Nanobody mutants against a HicB-like antitoxin domain

The target was a HicB-like antitoxin of toxin-antitoxin system domain-containing protein from Chloroflexota.

Target sequence: MTFSGVRARKAMTDDERERLIQEIVARPYRKVISGDDMEGYLAEAPELPGCVTAGATVDEALEMLRDAMEGWIECALAAGDPIPEPEATCA

Starting nanobody (numbered sequentially, like the target): EVQLQASGGGLVQAGGSLRLSCAASRSLSDLPLNGWYRQAPGKQRELVASINSRGFTVYPDSVKGRFAISRDNAENTVYLQMNSLKPEDTAVYYCNTWDSDHRAFWGQGTQVTVSS

Computed backbone of the complex, before any changes:
Amino acid sequence: MTFSGVRARKAMTDDERERLIQEIVARPYRKVISGDDMEGYLAEAPELPGCVTAGATVDEALEMLRDAMEGWIECALAAGDPIPEPEATCA
Amino acid sequence: EVQLQASGGGLVQAGGSLRLSCAASRSLSDLPLNGWYRQAPGKQRELVASINSRGFTVYPDSVKGRFAISRDNAENTVYLQMNSLKPEDTAVYYCNTWDSDHRAFWGQGTQVTVSS
């Protein structure tokens, strides 16, 4: 039996960080899509400031937006910045 | 009312590199989202890179790790560095931008041909 208290800092592994990113990105953040098939589509997550991307189709723009949101969240985690919660109200 | 001039295309062997340039007629500070797309004959246009005003970049899996987009605000130019090129990267490449009113502007294409 050992009583050695390990007060090592909790270090997040790469796997734990990736799981956390996927959990956060799955939250119900608002996604705003605009555009058309001729000019392309703009996609943004307004609750994550500056998280905007585009695509040639709605599906492409949404896929790229997910990647942009993952990158946004990863940068915030690395900087120790707070990550905004999705707006809870629908009123 | 934004003019975009794409250049830098050409013929290159597989494994080679090219750098595309997209010069804008307006300050990039007014153009918060810039992208490169490509279209091969008979295929749908697809995004290959985007960058926003905060410097966040996005790439589809088909080019991730091989392509890099960047902005030079002093030159009003957006670049696409393409490395480890493959024959399937052969396409006409187009740059575009979105202004703060969510209007899209497109440049004329530049041909990239990757020979095996």
């Amino acid at each position: 039996m050992t009583f050695s208290g390990v007060r090592a800092r909790k270090a997040m592994t790469d796997d734990e960080r990736e799981r956390l990113i996927q959990e956060i990105v799955a939250r119900p953040y608002r996604k705003v899509i605009s555009g058309d098939d001729m000019e392309g589509y703009l996609a943004e997550a307004p609750e994550l400031p500056g998280c905007v991307t585009a695509g040639a189709t709605v599906d492409e723009a949404l896929e790229m937006l997910r990647d942009a949101m993952e990158g946004w969240i990863e940068c915030a985690l690395a900087a120790g910045d707070p990550i905004p919660e999705p707006e809870a109200t629908c009123a | 009312e934004v003019q975009l001039q794409a250049s830098g295309g050409g013929l290159v062997q597989a494994g080679g590199s090219l750098r595309l340039s997209c010069a804008a007629s307006r300050s990039l500070s007014d153009l918060p989202l810039n992208g490169w797309y490509r279209q091969a004959p008979g295929k749908q246009r697809e995004l290959v890179a985007s960058i926003n005003s905060r410097g966040f970049t996005v790439y589809p899996d088909s080019v991730k790790g091989r392509f890099a987009i960047s902005r030079d605000n002093a030159e009003n130019t957006v670049y696409l560095q393409m490395n480890s090129l493959k024959p399937e990267d052969t396409a006409v490449y187009y740059c575009n931008t979105w202004d703060s009113d969510h209007r899209a502007f497109w440049g004329q294409g530049t041909q990239v041909t990757v020979s095996s």

All structures and binding effects described here were predicted, and none was measured.

The first mutant, L33R, replaced a CDR1 leucine that lay against the target's strand residues V52 and T53. It was predicted to diminish binding sharply, and it was set aside. The complex could not be modelled reliably, but a long, charged arginine probably suited this largely nonpolar patch poorly.

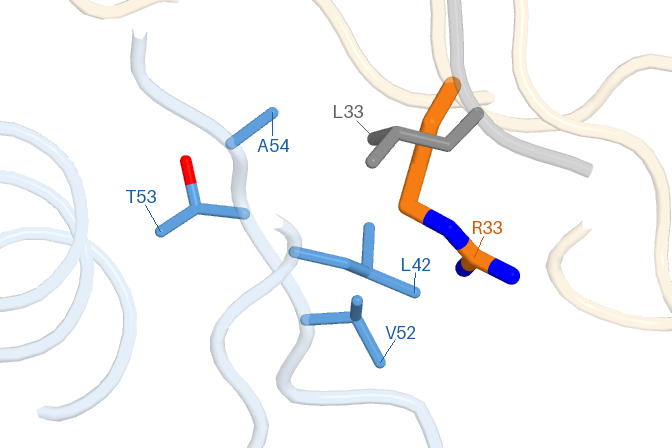
L33R beside target L42, V52, T53 and A54, with the old side chain in gray, the new one in orange and target residues in blue. Only one of the repeated predictions is pictured each time, with dashes for its possible hydrogen bonds; the text goes by what most predictions agree on, which may be fewer bonds.

S50G+A104G removed a CDR2 hydroxyl that hydrogen-bonded to target T53 and a CDR3 methyl that touched target E39. This mutant was a poorer predicted binder than the starting design. Its placement on the target was uncertain. Glycine gives up side-chain contacts and loosens the backbone, which could have mattered at either site.

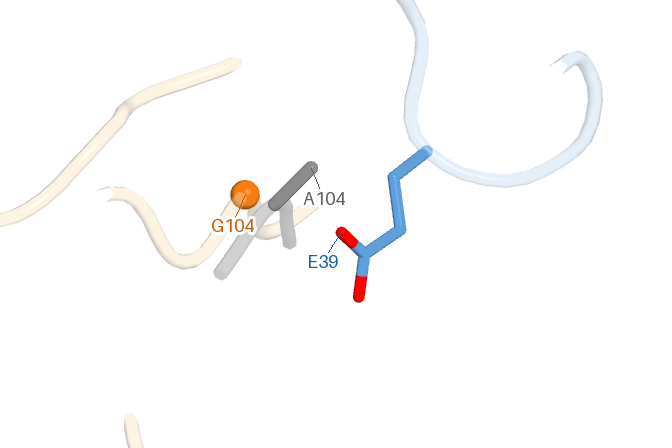
A104G next to target E39.

V58Q+H102R changed a CDR2 valine resting on the target's helical M64 and A68, and a CDR3 histidine against target L42. The pair was predicted to boost binding and became the best design so far. Q58 stayed against M64 and hydrogen-bonded to its backbone and to target T53 and D67, although binder S50 lost its bond to T53. R102 kept the L42 contact and added a salt bridge to target E44. Both longer side chains reached polar partners, so either could have supplied the gain.

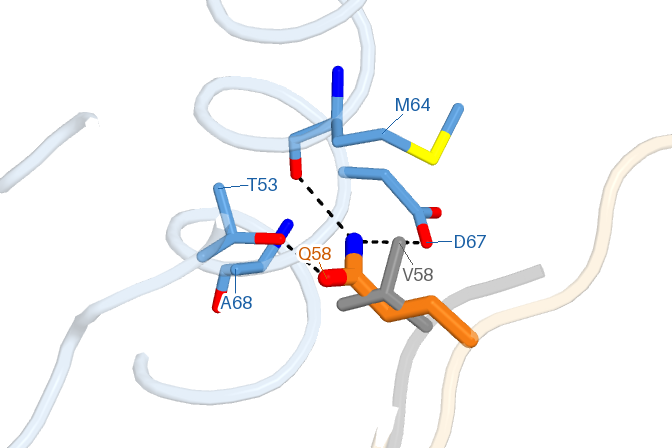
V58Q among target T53, M64, D67 and A68.

Q58M exchanged that glutamine, with its hydrogen bonds to target T53, D67 and the M64 backbone, for methionine. The mutation was predicted to be deleterious, so Q58 stayed. Methionine touched target T53 and A68 but made none of those bonds, suggesting that the polar amide mattered as well as the length.

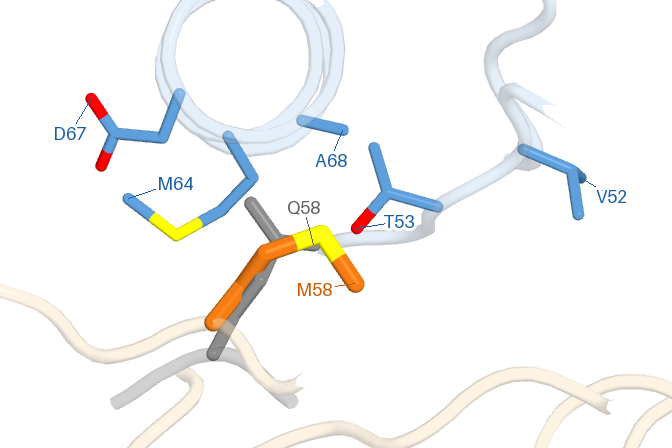
Q58M near target T53, M64, D67 and A68.

F56M altered a CDR2 phenylalanine that lay over G71 in the target's helix. It was predicted to boost binding greatly and was carried forward. M56 settled against target A68 and W72, where a flexible hydrophobic chain may have fitted better than a rigid ring. Nearby, binder S50 regained its bond to target T53, and binder N52 gained contact with target V52 and a hydrogen bond to its backbone. Binder Q58 traded its earlier hydrogen bonds for one to the target's A68 backbone.

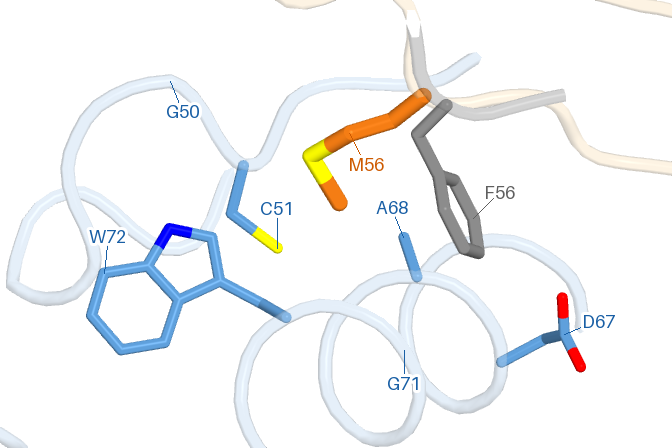
F56M near target A68, G71 and W72.

M56S+Q58N shortened both the methionine against target A68 and W72 and the glutamine lying along target M64, D67 and A68. The result was a poorer predicted binder than the best design so far. S56 had no lasting contact, N58 bonded only to target T53, and binder N52 lost its hold on target V52. The shorter side chains probably left the helix less well covered, though their separate effects were unknown.

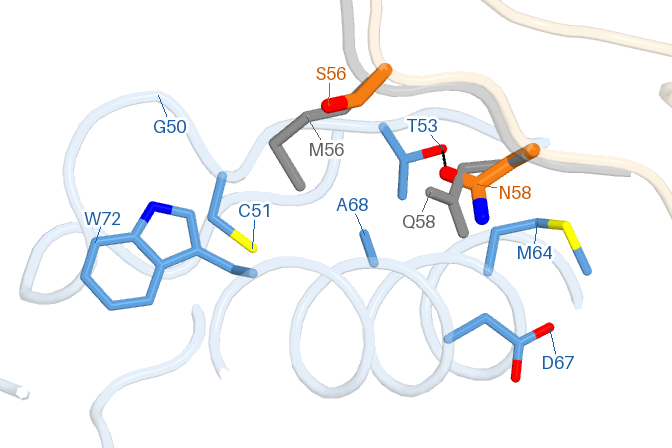
M56S+Q58N with target T53, M64, D67, A68 and W72.

S50T+Q58K added a methyl to the serine bonded to target T53 and put a positive charge in place of the glutamine along target M64, D67 and A68. Together they were predicted to be strongly deleterious. K58 formed a salt bridge with D67 but left M64, T50 only grazed T53, and binder N52 again lost target V52. The new charge pair apparently could not make up for a disturbed CDR2 fit, whichever mutation caused it.

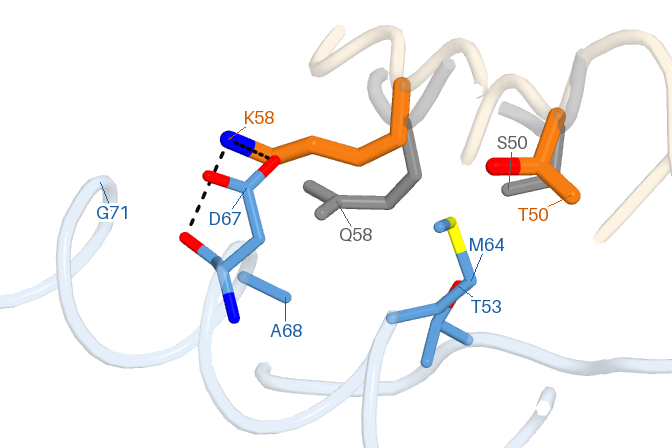
S50T+Q58K beside target T53, M64, D67 and A68.

W98L replaced the CDR3 tryptophan that covered target G40, Y41 and L42. It was predicted to diminish binding severely and was not kept. No dependable binding arrangement emerged. Leucine is also hydrophobic, so the loss pointed to a need for the broad, flat indole ring.

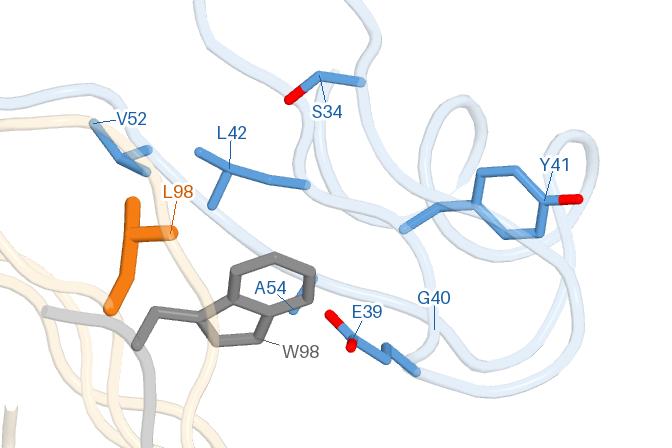
W98L near target G40, Y41, L42 and A54.

N52V+M56V changed an asparagine that hydrogen-bonded to the backbone of target G50 and V52, along with the methionine against target A68 and W72. This was a much poorer predicted binder. The valine at binder position 52 still touched target V52, but its side chain could not form hydrogen bonds. V56 made no consistent contact, and binder R54 lost target P49 and G50. Missing polar bonds and shorter reach were both plausible causes.

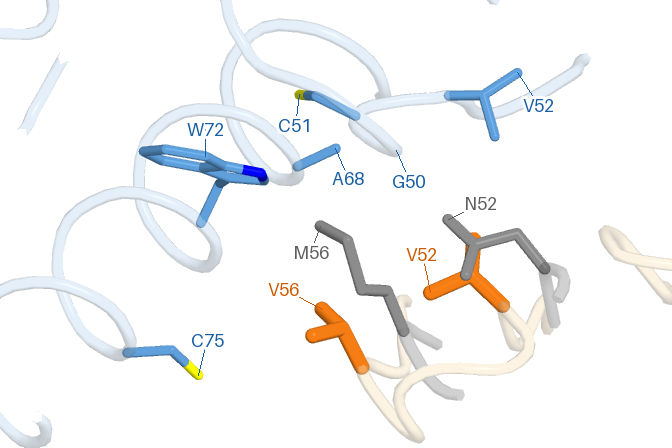
N52V+M56V with target G50, V52, A68 and W72.

R54S shortened a CDR2 arginine that bonded to the backbone of target P49 and touched target G50. The mutation was predicted to be neutral, and R54 was retained. Serine made no regular contact, and binder N52 lost target V52, while binder M56 gained target G71. The arginine's contacts with this loop seemed to contribute little overall.

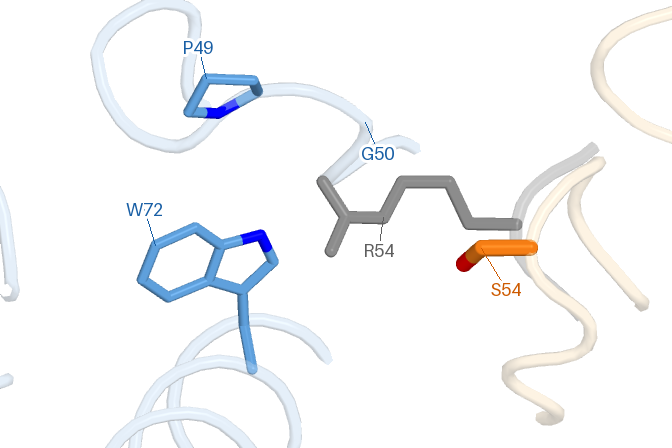
R54S near target P49, G50 and W72.

M56V+W98L combined changes to the methionine against target A68 and W72 and the tryptophan over target G40, Y41 and L42. The combination was predicted to be highly deleterious. Its position on the target could not be established. W98L alone had already caused a large predicted loss, so this mutant said little about V56.

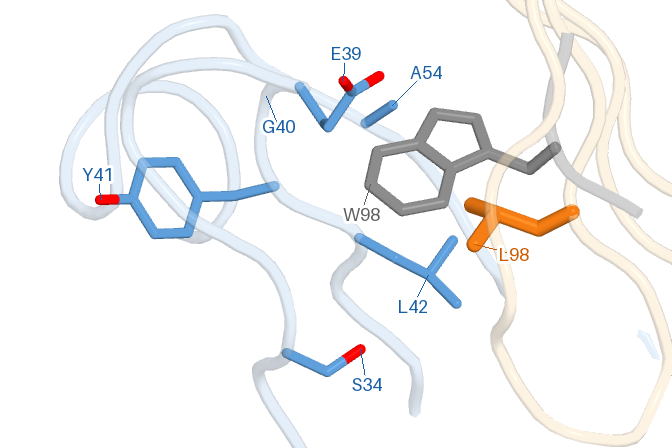
W98L beside target G40, Y41, L42 and A54.

P32L+L33V changed two CDR1 neighbours, a proline with no stable target contact and the leucine then touching target V52, T53 and A54. The mutant was a better predicted binder and became the best design so far. L32 brushed target L42 and V52, while V33 sat against L42, V52 and T53. Binder Q58 recovered its bonds to target T53 and D67 and gave up the one to the A68 backbone. Removing the proline may have let the loop adjust, or valine may have fitted the strand surface better, but neither mutation was tried alone.

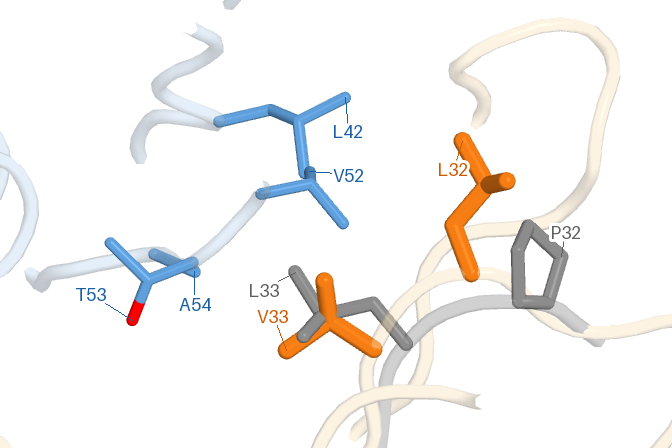
P32L+L33V against target L42, V52, T53 and A54.

Q58Y+W98Y put tyrosines in place of the glutamine bonded to target T53 and D67 and the tryptophan over target G40, Y41 and L42. They were predicted to diminish binding substantially. Y98 hydrogen-bonded to the backbone of target E39, G40 and Y41 and touched L42 and A54. Y58 lay against target M64 and D67 without the glutamine's bonds. Binder S50 lost its bond to target T53, and binder V33 lost target L42. The added backbone bonds apparently did not offset these losses, though neither tyrosine could be singled out.

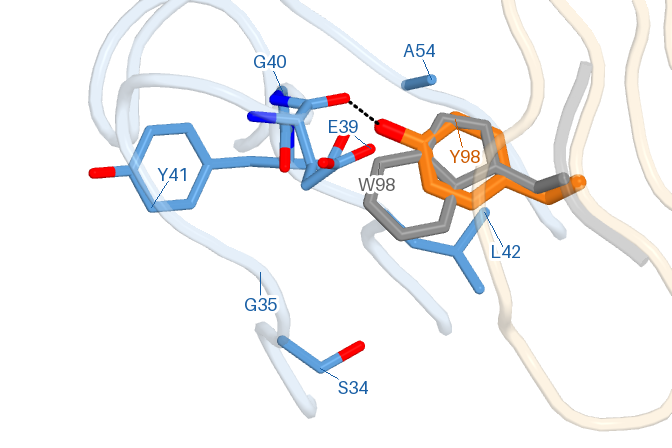
W98Y with target E39, G40, Y41, L42 and A54.

L32V trimmed the leucine that lightly touched target L42 and V52. It was predicted to leave binding about the same, and L32 stayed. Valine rested against target V52, so either aliphatic side chain seemed adequate here.

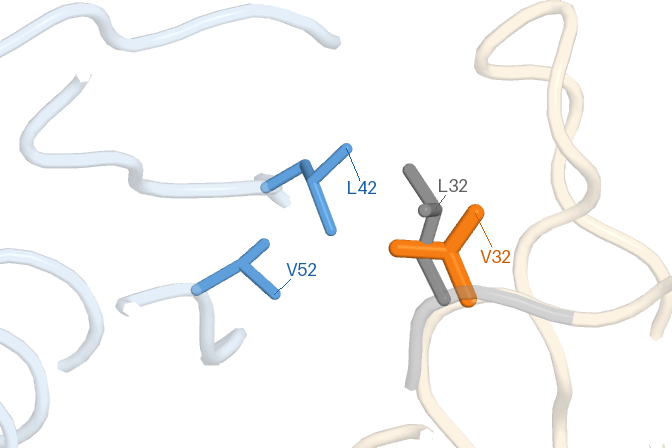
L32V next to target L42 and V52.

M56H+Q58N replaced the methionine against target A68 and W72 and shortened the glutamine that bonded to target T53 and D67 and touched M64 and A68. The pair was predicted to be deleterious. N58 preserved those bonds but no longer reached A68. H56 bonded to D67 and touched A68, but left W72. Binder V33 also lost target L42, and binder R54 its bond to target P49. Polar bonding may have been a poor substitute for nonpolar coverage of the helix.

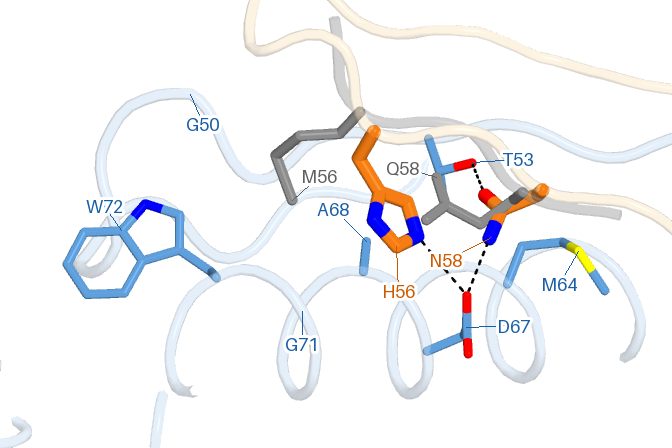
M56H+Q58N among target T53, M64, D67, A68 and W72.

S50F put a large aromatic ring in place of the serine bonded to target T53. It was a far poorer predicted binder. F50 touched target V52 and T53 but could not make the hydrogen bond, and binder L47 lost its packing against target E60. An earlier mutant had improved without that bond, so crowding by the ring was a likely part of the cost.

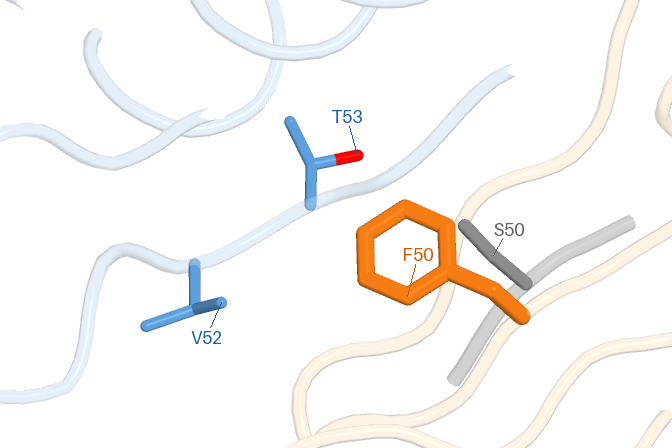
S50F against target V52 and T53.

R54G removed the side chain of the arginine that then bonded to the target's P49 backbone and touched G50 and W72. It was predicted to be neutral and was not adopted. Glycine had no persistent target contact, which, as with serine, suggested that this side chain was dispensable.

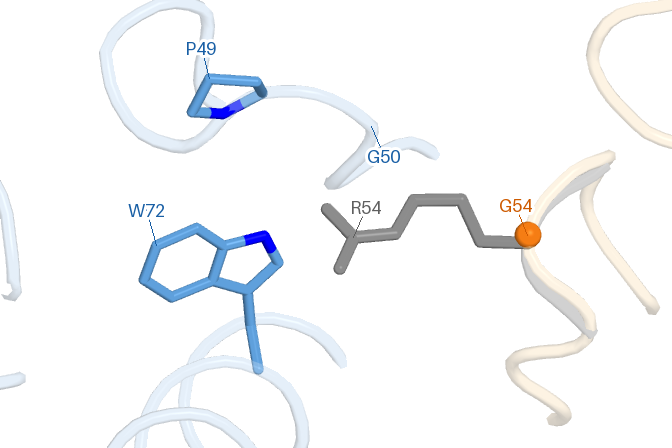
R54G near target P49, G50 and W72.

The best design overall carried P32L+L33V+F56M+V58Q+H102R. It was a far better predicted binder than the starting nanobody, and its interface was modelled with confidence.

Final sequence: EVQLQASGGGLVQAGGSLRLSCAASRSLSDLLVNGWYRQAPGKQRELVASINSRGMTQYPDSVKGRFAISRDNAENTVYLQMNSLKPEDTAVYYCNTWDSDRRAFWGQGTQVTVSS

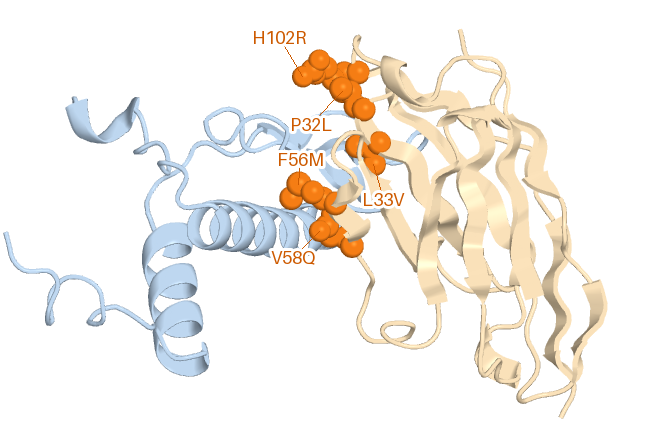
The final complex, with the target in pale blue, the binder in pale orange and the side chains that differ from the start as orange spheres.

The predictions favored a binder that covered both the target's strands and the neighbouring helix. On the strands, they favored tryptophan at binder position 98 over target G40, Y41 and L42, and an aliphatic residue at 33 against L42, V52 and T53. Along the helix, they favored a flexible, hydrophobic methionine at 56 against target A68 and W72, and glutamine at 58, long enough to lie on M64 and A68 while offering hydrogen bonds to T53 and D67. A small serine suited binder position 50, next to target T53.

Support was less direct for binder N52, which bonded to the backbone of target G50 and V52, and for R102, which paired with target E44, because these positions changed only alongside others. Binder framework residues Y37, R45, L47 and W106 also touched the target but were never varied. Position 54 tolerated serine or glycine, and position 32 took leucine or valine.

The clearest things to avoid, by these predictions, were arginine at binder position 33, a bulky ring at 50, leucine at 98 and methionine at 58. Short or polar residues at 56 appeared only in poorer double mutants. New hydrogen bonds or salt bridges did not ensure better predicted binding when the surrounding fit was lost.